# Swapping residues in an antibody Fv against an actinomycete carrier domain

The target, a carrier domain-containing protein from Actinomycetes: MTMNGSQQVGTDVTATMIAALAQLLNRDAATIDANSRLFEDLGIDSTGVLELLMQLEAELDVEFDAETLEPNDFETVGALAAYVAKEAAA

The starting antibody Fv: VH: QVQLVQSGAEVKKPGASVKVSCKASGYNFDLYIMHWVRQAPGQGLEWMGETDLNNREATYNEKFKGKATMTRDTSTSTAYMELSSLRSEDTAVYYCTISFIFHSRMGYWGQGTLVTVSS VL: DIVMTQTPLSLSVTPGQPASISCRSSQSLLHSSGKNYLEWYLQKPGQSPKLLIYKASKRYSGVPDRFSGSGSGTGFTLKISRVEAEDVGVYYCFQNLQSPYTFGGGTKLEIK

A model of the two together, with the target as the first chain:
């Protein structure tokens, strides 16, 4: 199946996530992109991850199912954004 | 792939201590809970405790409180379990295993470390 | 502590035949979320345990569909629809609802 409107949802989620990360971490959004590694590059911790997910649930009006989260989803900003976009489209 | 590699087998005398290490590879982040599981020779599995990711405290099965000390070094992705005042009853294979903090499935296991306590 | 009781202690099964293992807990494993915090593990000879089933009925990644879990509250069952030689080992149920988390005593599966 050819992707169509789904790519737009994923792009919107990435921008929202970058803005949330910039605010959460007190850093310039311009320093964050989809390839940024959440732990190694941005220095987020487990508390920050929980706060980020809660903020995204509120901003995107979605509920994430913790049972579907996997460690690879937290590798980069892009990986987490893809997970969020998938959950929001459902 | 997440993999857990444990330190090698140990032979100890009663009264000594031993420190078993468990190195996680694949990811370097603190979204895991490290568990330790004991299996005495010919016996079943026994959960010993876990290391709390948020405050770095360990939660122990009361049976092992005072015997085991569980610690974690996030910078090297390595967990440790120290067993003190060893007795022959402490002879067992000790497994480390991890779960993701959002669900408690112990999906990745170390190979086990045999600790033998004999005089 | 929640006591986990497995039956039978051992069973011998002809390849291709079904097998069923029971686990009972001394307290309900049903969380207020509606999920049962019951898992099944297999320890093959000489190996570390491997997760088969979580939340009573959900298969872990890579686990063949001949394995299924069922039950709720205090009674749970692991079924193998067609036993294969590679299924030999000791099966443990495990509760992770309440610390200390506890395993059942194990059920040894053999091929006859």
């Amino acid at each position: 199946m050819t992707m169509n409107g789904s790519q737009q949802v994923g792009t919107d989620v990435t921008a929202t996530m970058i803005a949330a990360l910039a605010q959460l971490l007190n850093r310039d959004a311009a320093t964050i992109d989809a390839n940024s590694r959440l732990f190694e590059d941005l220095g987020i911790d487990s508390t920050g991850v929980l706060e980020l997910l809660m903020q995204l649930e509120a901003e995107l009006d979605v509920e994430f199912d913790a049972e579907t989260l996997e460690p690879n989803d937290f590798e980069t900003v892009g990986a987490l954004a893809a997970y969020v976009a998938k959950e929001a489209a459902a | 792939q997440v993999q857990l590699v444990q330190s090698g087998a140990e032979v100890k005398k009663p009264g000594a201590s031993v420190k078993v290490s468990c190195k996680a590879s694949g990811y370097n982040f603190d979204l895991y809970i490290m568990h330790w599981v004991r299996q005495a020779p010919g016996q079943g599995l026994e959960w010993m405790g876990e290391t709390d990711l948020n405050n770095r405290e360990a939660t122990y099965n009361e049976k092992f409180k005072g015997k085991a000390t569980m610690t974690r070094d996030t910078s090297t992705s390595t967990a440790y379990m120290e067993l003190s005042s060893l007795r022959s009853e402490d002879t067992a294979v000790y497994y480390c295993t991890i779960s993701f903090i959002f669900h408690s499935r112990m999906g990745y296991w170390g190979q086990g470390t045999l600790v033998t306590v004999s005089s | 502590d929640i006591v986990m009781t497995q039956t039978p202690l051992s069973l011998s099964v002809t390849p291709g035949q079904p097998a069923s293992i029971s686990c009972r807990s001394s307290q309900s494993l049903l969380h207020s979320s509606g999920k049962n915090y019951l898992e099944w593990y297999l320890q093959k000879p000489g190996q570390s345990p491997k997760l088969l089933i979580y939340k009573a009925s959900k298969r872990y990644s890579g686990v063949p569909d001949r394995f299924s879990g069922s039950g709720s509250g205090t009674g749970f069952t692991l079924k193998i629809s067609r036993v294969e030689a590679e299924d030999v080992g000791v099966y443990y149920c495990f509760q992770n609802l309440q610390s200390p988390y506890t395993f059942g005593g194990g059920t040894k599966l053999e091929i006859k």

The site combines hydrophobic helical residues (Phe39, Val49, Leu50, Leu53, Pro71, Phe74), a polar corner (Asp45, Ser46, Thr47) and an acidic stretch from Glu63 to Glu70 that includes Leu69. Target residues carry no prefix, while H: and L: mark the antibody's heavy and light chains, each numbered sequentially.

All structures and binding effects here are computed, not measured. Each step is compared with the parent, the best design up to that point.

## The heavy chain around Ser46 and Pro71

Step 1 swaps H:tyrosine 32 to lysine and H:asparagine 54 to aspartate, and the predicted effect is negative. In the parent, H:Tyr32 rests on Pro71 and H:Asn54 hydrogen-bonds to Ser46. The variant has no reliable modelled pose, so neither swap can be singled out.

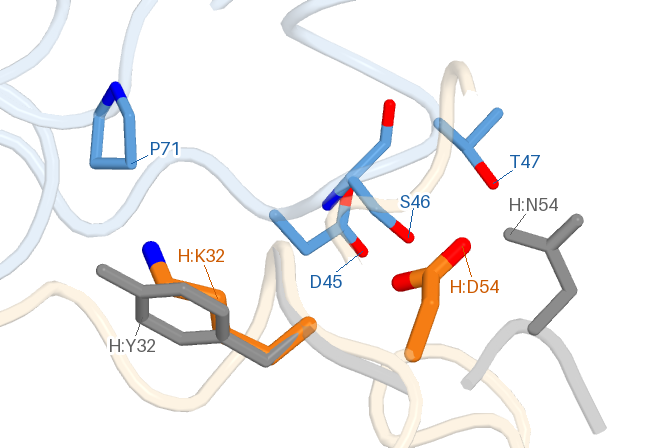
H:Tyr32 to lysine and H:Asn54 to aspartate, overlaid on the parent's pose near Asp45, Ser46, Thr47 and Pro71, with old side chains gray, new ones orange and target residues blue. The close-ups each come from a single predicted structure, whose polar contacts are dashed; the text follows the consensus of the predictions, so the two can differ.

Step 2, H:leucine 31 to valine, brings a predicted loss. This CDR-H1 leucine lies against Phe39, Ser46 and Phe74. The variant's placement is uncertain, but valine is a carbon shorter and may fail to reach both rings.

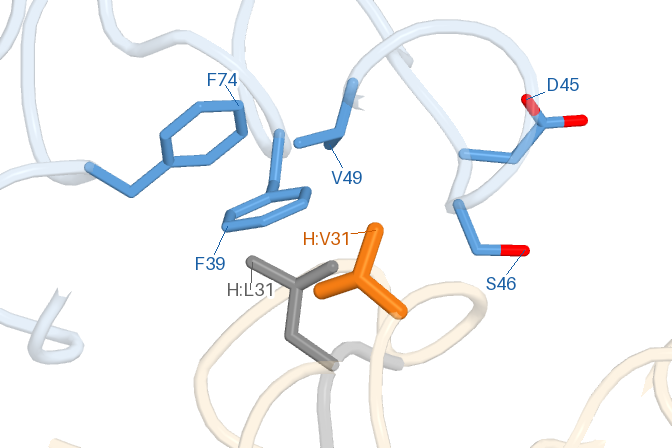
H:Leu31 to valine beside Phe39, Ser46 and Phe74.

## Glu67 and the hydrophobic patch

In step 3, L:lysine 55 to leucine is predicted to be advantageous and enters the parent. The CDR-L2 lysine forms a salt bridge with Glu67. Leucine gives that up but still leans on the glutamate, which gains a hydrogen bond from L:Tyr37. An exposed salt bridge may be worth little when water competes for both charges.

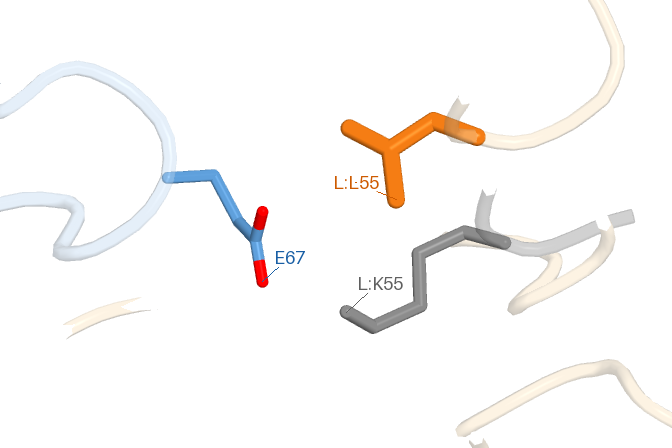
L:Lys55 to leucine next to Glu67.

Step 4 takes H:phenylalanine 100 to isoleucine, for a large predicted loss. The CDR-H3 ring covers Leu69, Glu70, Pro71 and Phe74, whereas the variant cannot be placed with confidence. A smaller, branched side chain probably cannot replace that broad face.

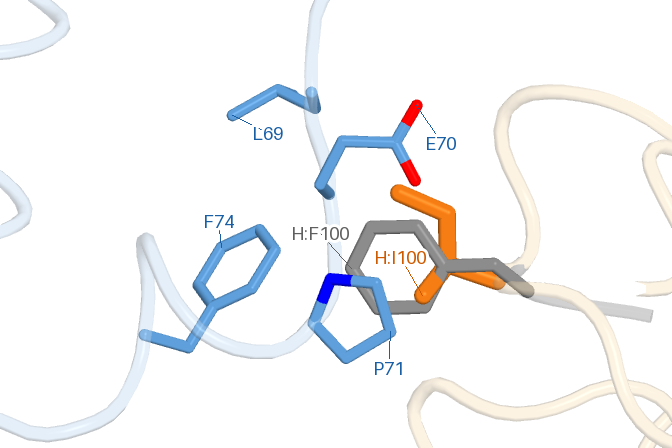
H:Phe100 to isoleucine among Leu69, Glu70, Pro71 and Phe74.

Step 5 pairs H:asparagine 28 to lysine with H:phenylalanine 102 to tyrosine and is predicted to be damaging. H:Lys28 reaches Phe39, where asparagine has no stable contact. H:Phe102 sits among Leu50, Leu53, Ala66, Leu69 and Phe74; tyrosine loses Leu53 and Ala66, picks up Val49 and hydrogen-bonds to the Ser46 backbone. Its hydroxyl may suit this oily pocket poorly, though the swaps are not separated.

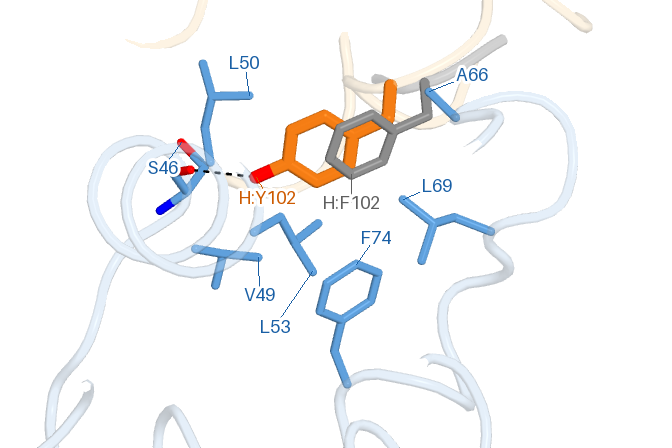
H:Phe102 to tyrosine amid Ser46, Val49, Leu50, Leu53, Ala66, Leu69 and Phe74.

## The edges of the site

Step 6 swaps H:arginine 105 to tyrosine and L:serine 33 to lysine. The predicted effect is positive, and both carry forward. The arginine's salt bridges to Glu67 and Glu70 and its bond to the Glu67 backbone disappear, with nothing lasting from tyrosine in return. L:Lys33 in CDR-L1 pairs with Glu63, which serine does not engage. That pairing may help, but H:Tyr32, L:Lys35 and L:Tyr37 also lose contacts, so the gain is not well explained.

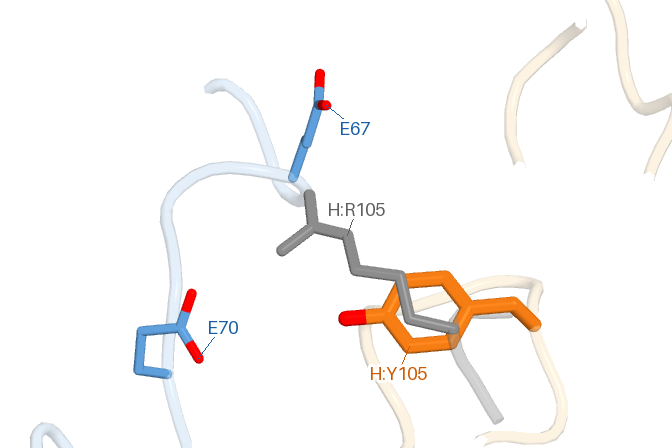
H:Arg105 to tyrosine near Glu67 and Glu70.

Step 7 combines H:aspartate 30 to arginine, H:leucine 53 to proline and H:serine 99 to glutamine, giving a predicted gain and a new parent. H:Arg30 lies against Phe39, which aspartate only grazes. H:53 just brushes Ser46 either way, and H:99 has no consistent target contact. Meanwhile, H:Phe102 loses Leu50 and L:Lys33 loses Glu63. A long, positive side chain plausibly suits this acidic target, but credit belongs to the trio.

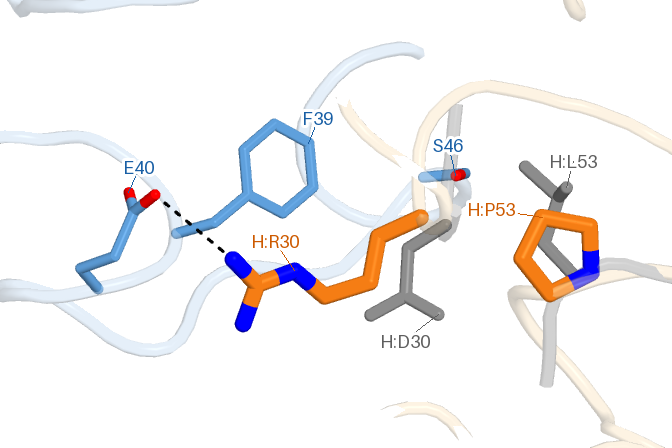
H:Asp30 to arginine and H:Leu53 to proline near Phe39, Glu40 and Ser46.

Step 8 swaps H:tyrosine 32 to lysine, H:serine 104 to glycine and L:leucine 55 to isoleucine, and the predicted effect is strongly negative. In this parent H:Tyr32 again meets Pro71, H:Ser104 has no regular partner, and L:Leu55 skims Glu67. No dependable pose emerges. H:Lys32 also features in step 1, which casts suspicion on it without isolating it.

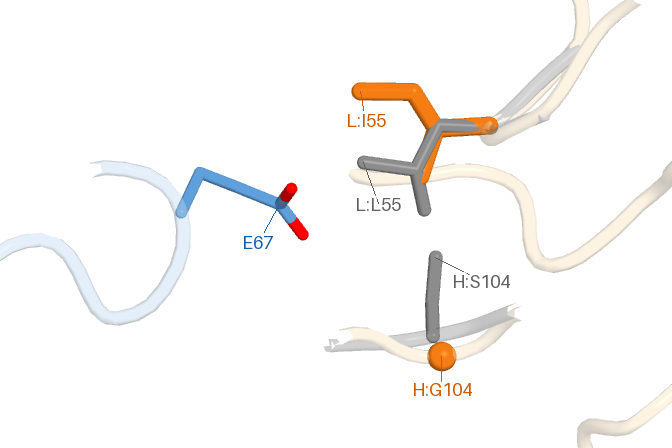
H:Ser104 to glycine and L:Leu55 to isoleucine, overlaid on the parent's pose near Glu67.

## Around Ser46 and Leu50

Step 9, H:isoleucine 101 to methionine, yields a predicted gain and is kept. Isoleucine contacts Ser46, while methionine extends to Leu50 as well. H:Phe102 also regains Leu50, and H:His103 settles against Glu67. The longer, flexible side chain seems to fill out the edge of the hydrophobic patch.

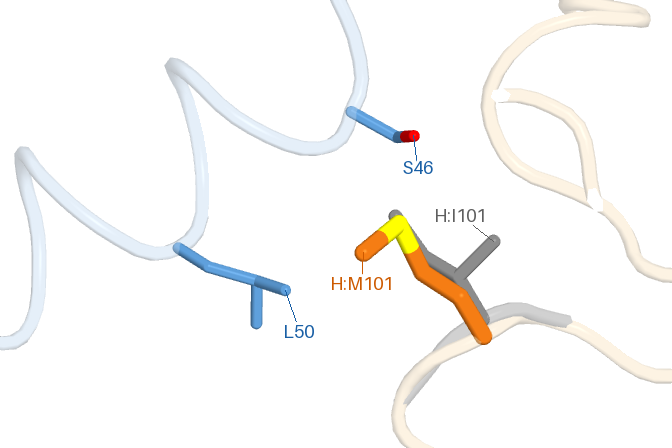
H:Ile101 to methionine beside Ser46 and Leu50.

Step 10 swaps H:asparagine 54 to aspartate and returns H:tyrosine 105 to arginine. The pair is predicted to be advantageous and joins the parent. In CDR-H2, asparagine bonds to Ser46, its backbone and Thr47. Aspartate bonds to Ser46 and the backbones of both residues, despite pressing against the like-charged Asp45. Carboxylates often cap the exposed backbone amides at the start of a helix, which may apply here. H:Arg105 restores a salt bridge to Glu67, a residue tyrosine scarcely reaches, so either swap could be responsible.

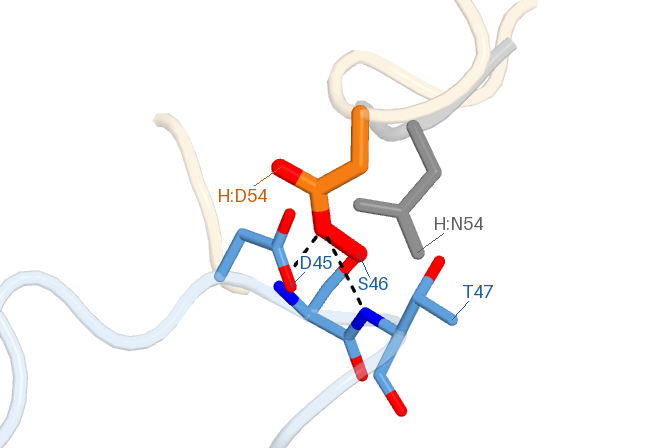
H:Asn54 to aspartate at Asp45, Ser46 and Thr47.

## The surface around Phe74

Step 11 swaps H:phenylalanine 100 to tyrosine and H:arginine 105 to lysine, with a large predicted loss. Tyrosine keeps Leu69, Glu70 and Pro71 and bonds to the Glu70 backbone, but loses Phe74. Lysine drops the Glu67 salt bridge. New contacts from H:Leu31 to Pro71, H:Arg56 to Asp45 and H:His103 to the Glu67 backbone evidently do not compensate.

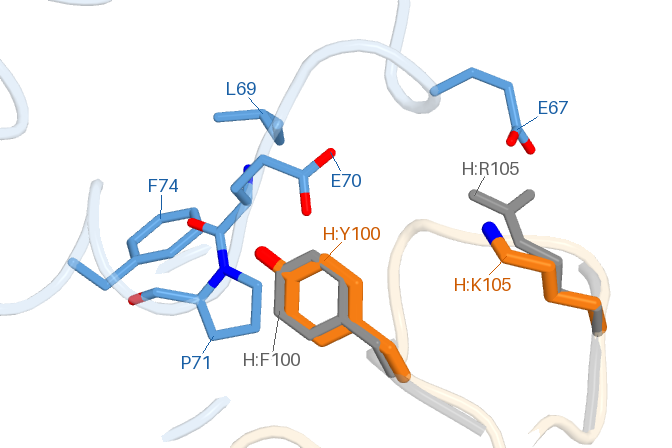
H:Phe100 to tyrosine and H:Arg105 to lysine near Glu67, Leu69, Glu70, Pro71 and Phe74.

In step 12, H:phenylalanine 100 to tyrosine alone is predicted to be severely damaging. Again the Phe74 contact gives way to a bond with the Glu70 backbone. Together with step 4, this suggests that the position needs a ring without a polar tip.

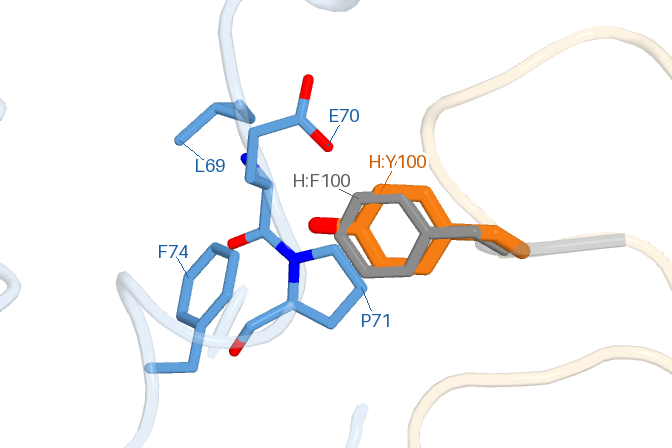
H:Phe100 to tyrosine against Leu69, Glu70, Pro71 and Phe74.

For step 13, H:leucine 31 to asparagine with L:leucine 55 to valine, the predicted effect is sharply negative. The parent's leucines contact Phe39 and Phe74, and Glu67, respectively, while the variant's pose is unresolved. A polar amide between aromatic rings is a likely liability, although the shorter L:Val55 may contribute.

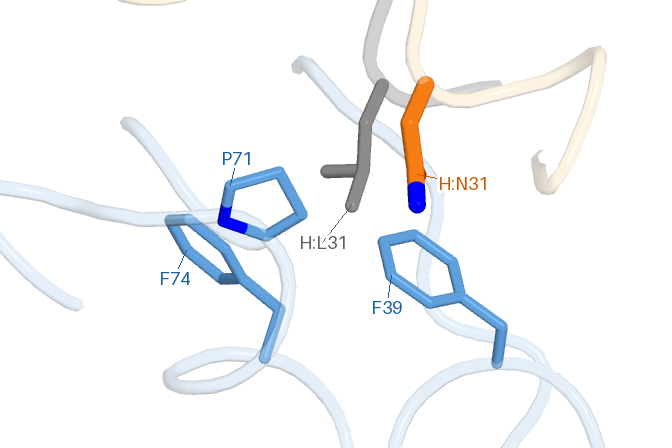
H:Leu31 to asparagine near Phe39, Pro71 and Phe74.

## The polar contacts and the pocket between them

Step 14 swaps H:aspartate 54 to glycine and H:arginine 105 to lysine, producing a predicted loss. Glycine reduces the network with Ser46 and Thr47 to a bond from its own backbone to Ser46. Lysine again fails to hold Glu67, perhaps for lack of arginine's reach. Either change could account for the result.

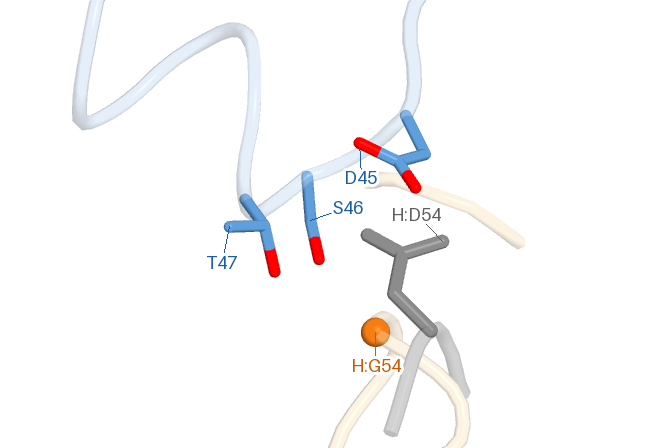
H:Asp54 to glycine at Asp45, Ser46 and Thr47.

Step 15, L:lysine 35 to arginine, is predicted to be tolerated, with essentially no change, and the parent stands. Both side chains form a salt bridge with Asp65, and arginine's added contact with Glu67 brings no evident benefit. Either positive residue appears to serve.

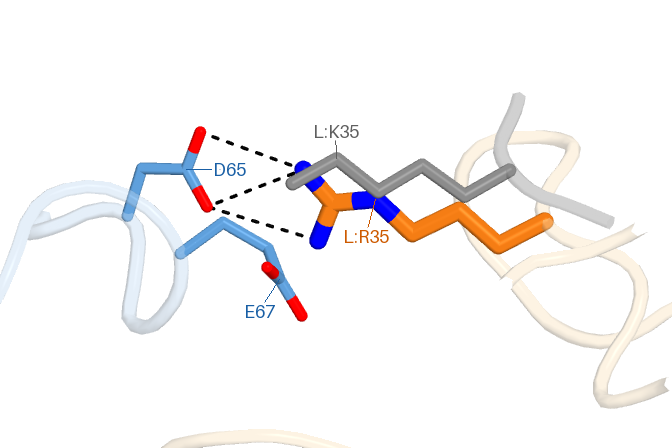
L:Lys35 to arginine between Asp65 and Glu67.

Step 16 swaps H:aspartate 54 to leucine and H:phenylalanine 102 to isoleucine, and the predicted loss is large. No trustworthy pose is available. Leucine's side chain cannot hydrogen-bond to Ser46 or Thr47, and isoleucine probably underfills the pocket that phenylalanine occupies, but their shares are unknown.

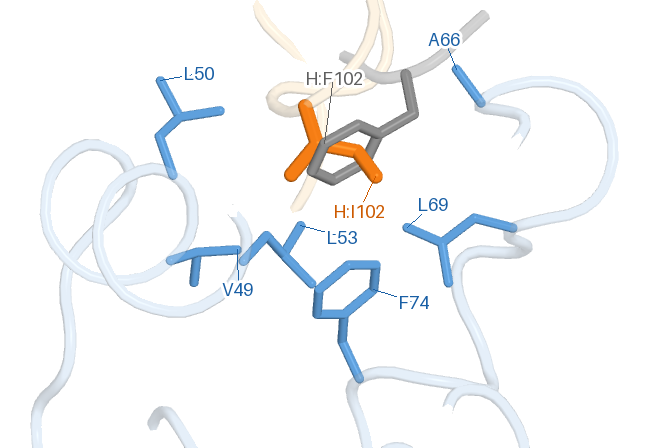
H:Phe102 to isoleucine amid Val49, Leu50, Leu53, Ala66, Leu69 and Phe74.

## The whole interface

The best design comes from step 10 and has a confidently modelled interface, with a large predicted gain over the start. It carries H:Arg30, H:Pro53, H:Asp54, H:Gln99, H:Met101, L:Lys33 and L:Leu55.

Its sequence: VH: QVQLVQSGAEVKKPGASVKVSCKASGYNFRLYIMHWVRQAPGQGLEWMGETDPDNREATYNEKFKGKATMTRDTSTSTAYMELSSLRSEDTAVYYCTIQFMFHSRMGYWGQGTLVTVSS VL: DIVMTQTPLSLSVTPGQPASISCRSSQSLLHSKGKNYLEWYLQKPGQSPKLLIYLASKRYSGVPDRFSGSGSGTGFTLKISRVEAEDVGVYYCFQNLQSPYTFGGGTKLEIK

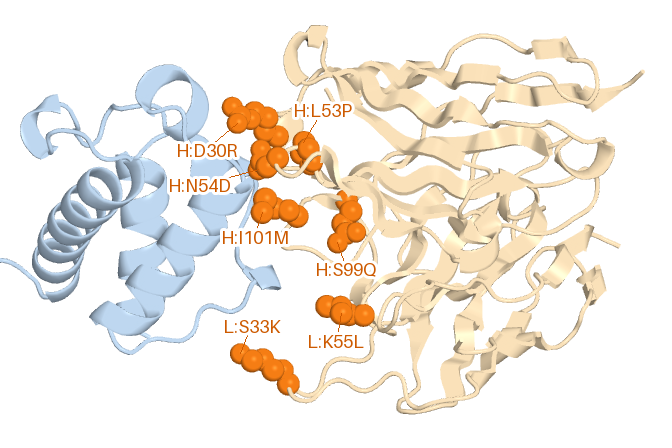
The final complex, with the target pale blue, the binder pale orange and side chains that differ from the start as orange spheres.

The predictions favor a hydrophobic center: phenylalanine at H:100 over Leu69, Pro71 and Phe74, leucine at H:31 against Phe39 and Phe74, and methionine at H:101 reaching Leu50. Phenylalanine at H:102 fills the neighboring pocket, though its alternatives appear only in combined swaps.

Around that center, they favor a short hydrogen-bond acceptor at H:54 for Ser46 and Thr47, and leucine at L:55 beside Glu67. The favored design also sets H:Arg30 against Phe39 and pairs H:Arg105, L:Lys33 and L:Lys35 with Glu67, Glu63 and Asp65, though none of these contacts is individually shown to be necessary.

The predictions argue against shrinking the central side chains or making them polar, even for an extra hydrogen bond, and more tentatively against lysine at H:32 or H:105.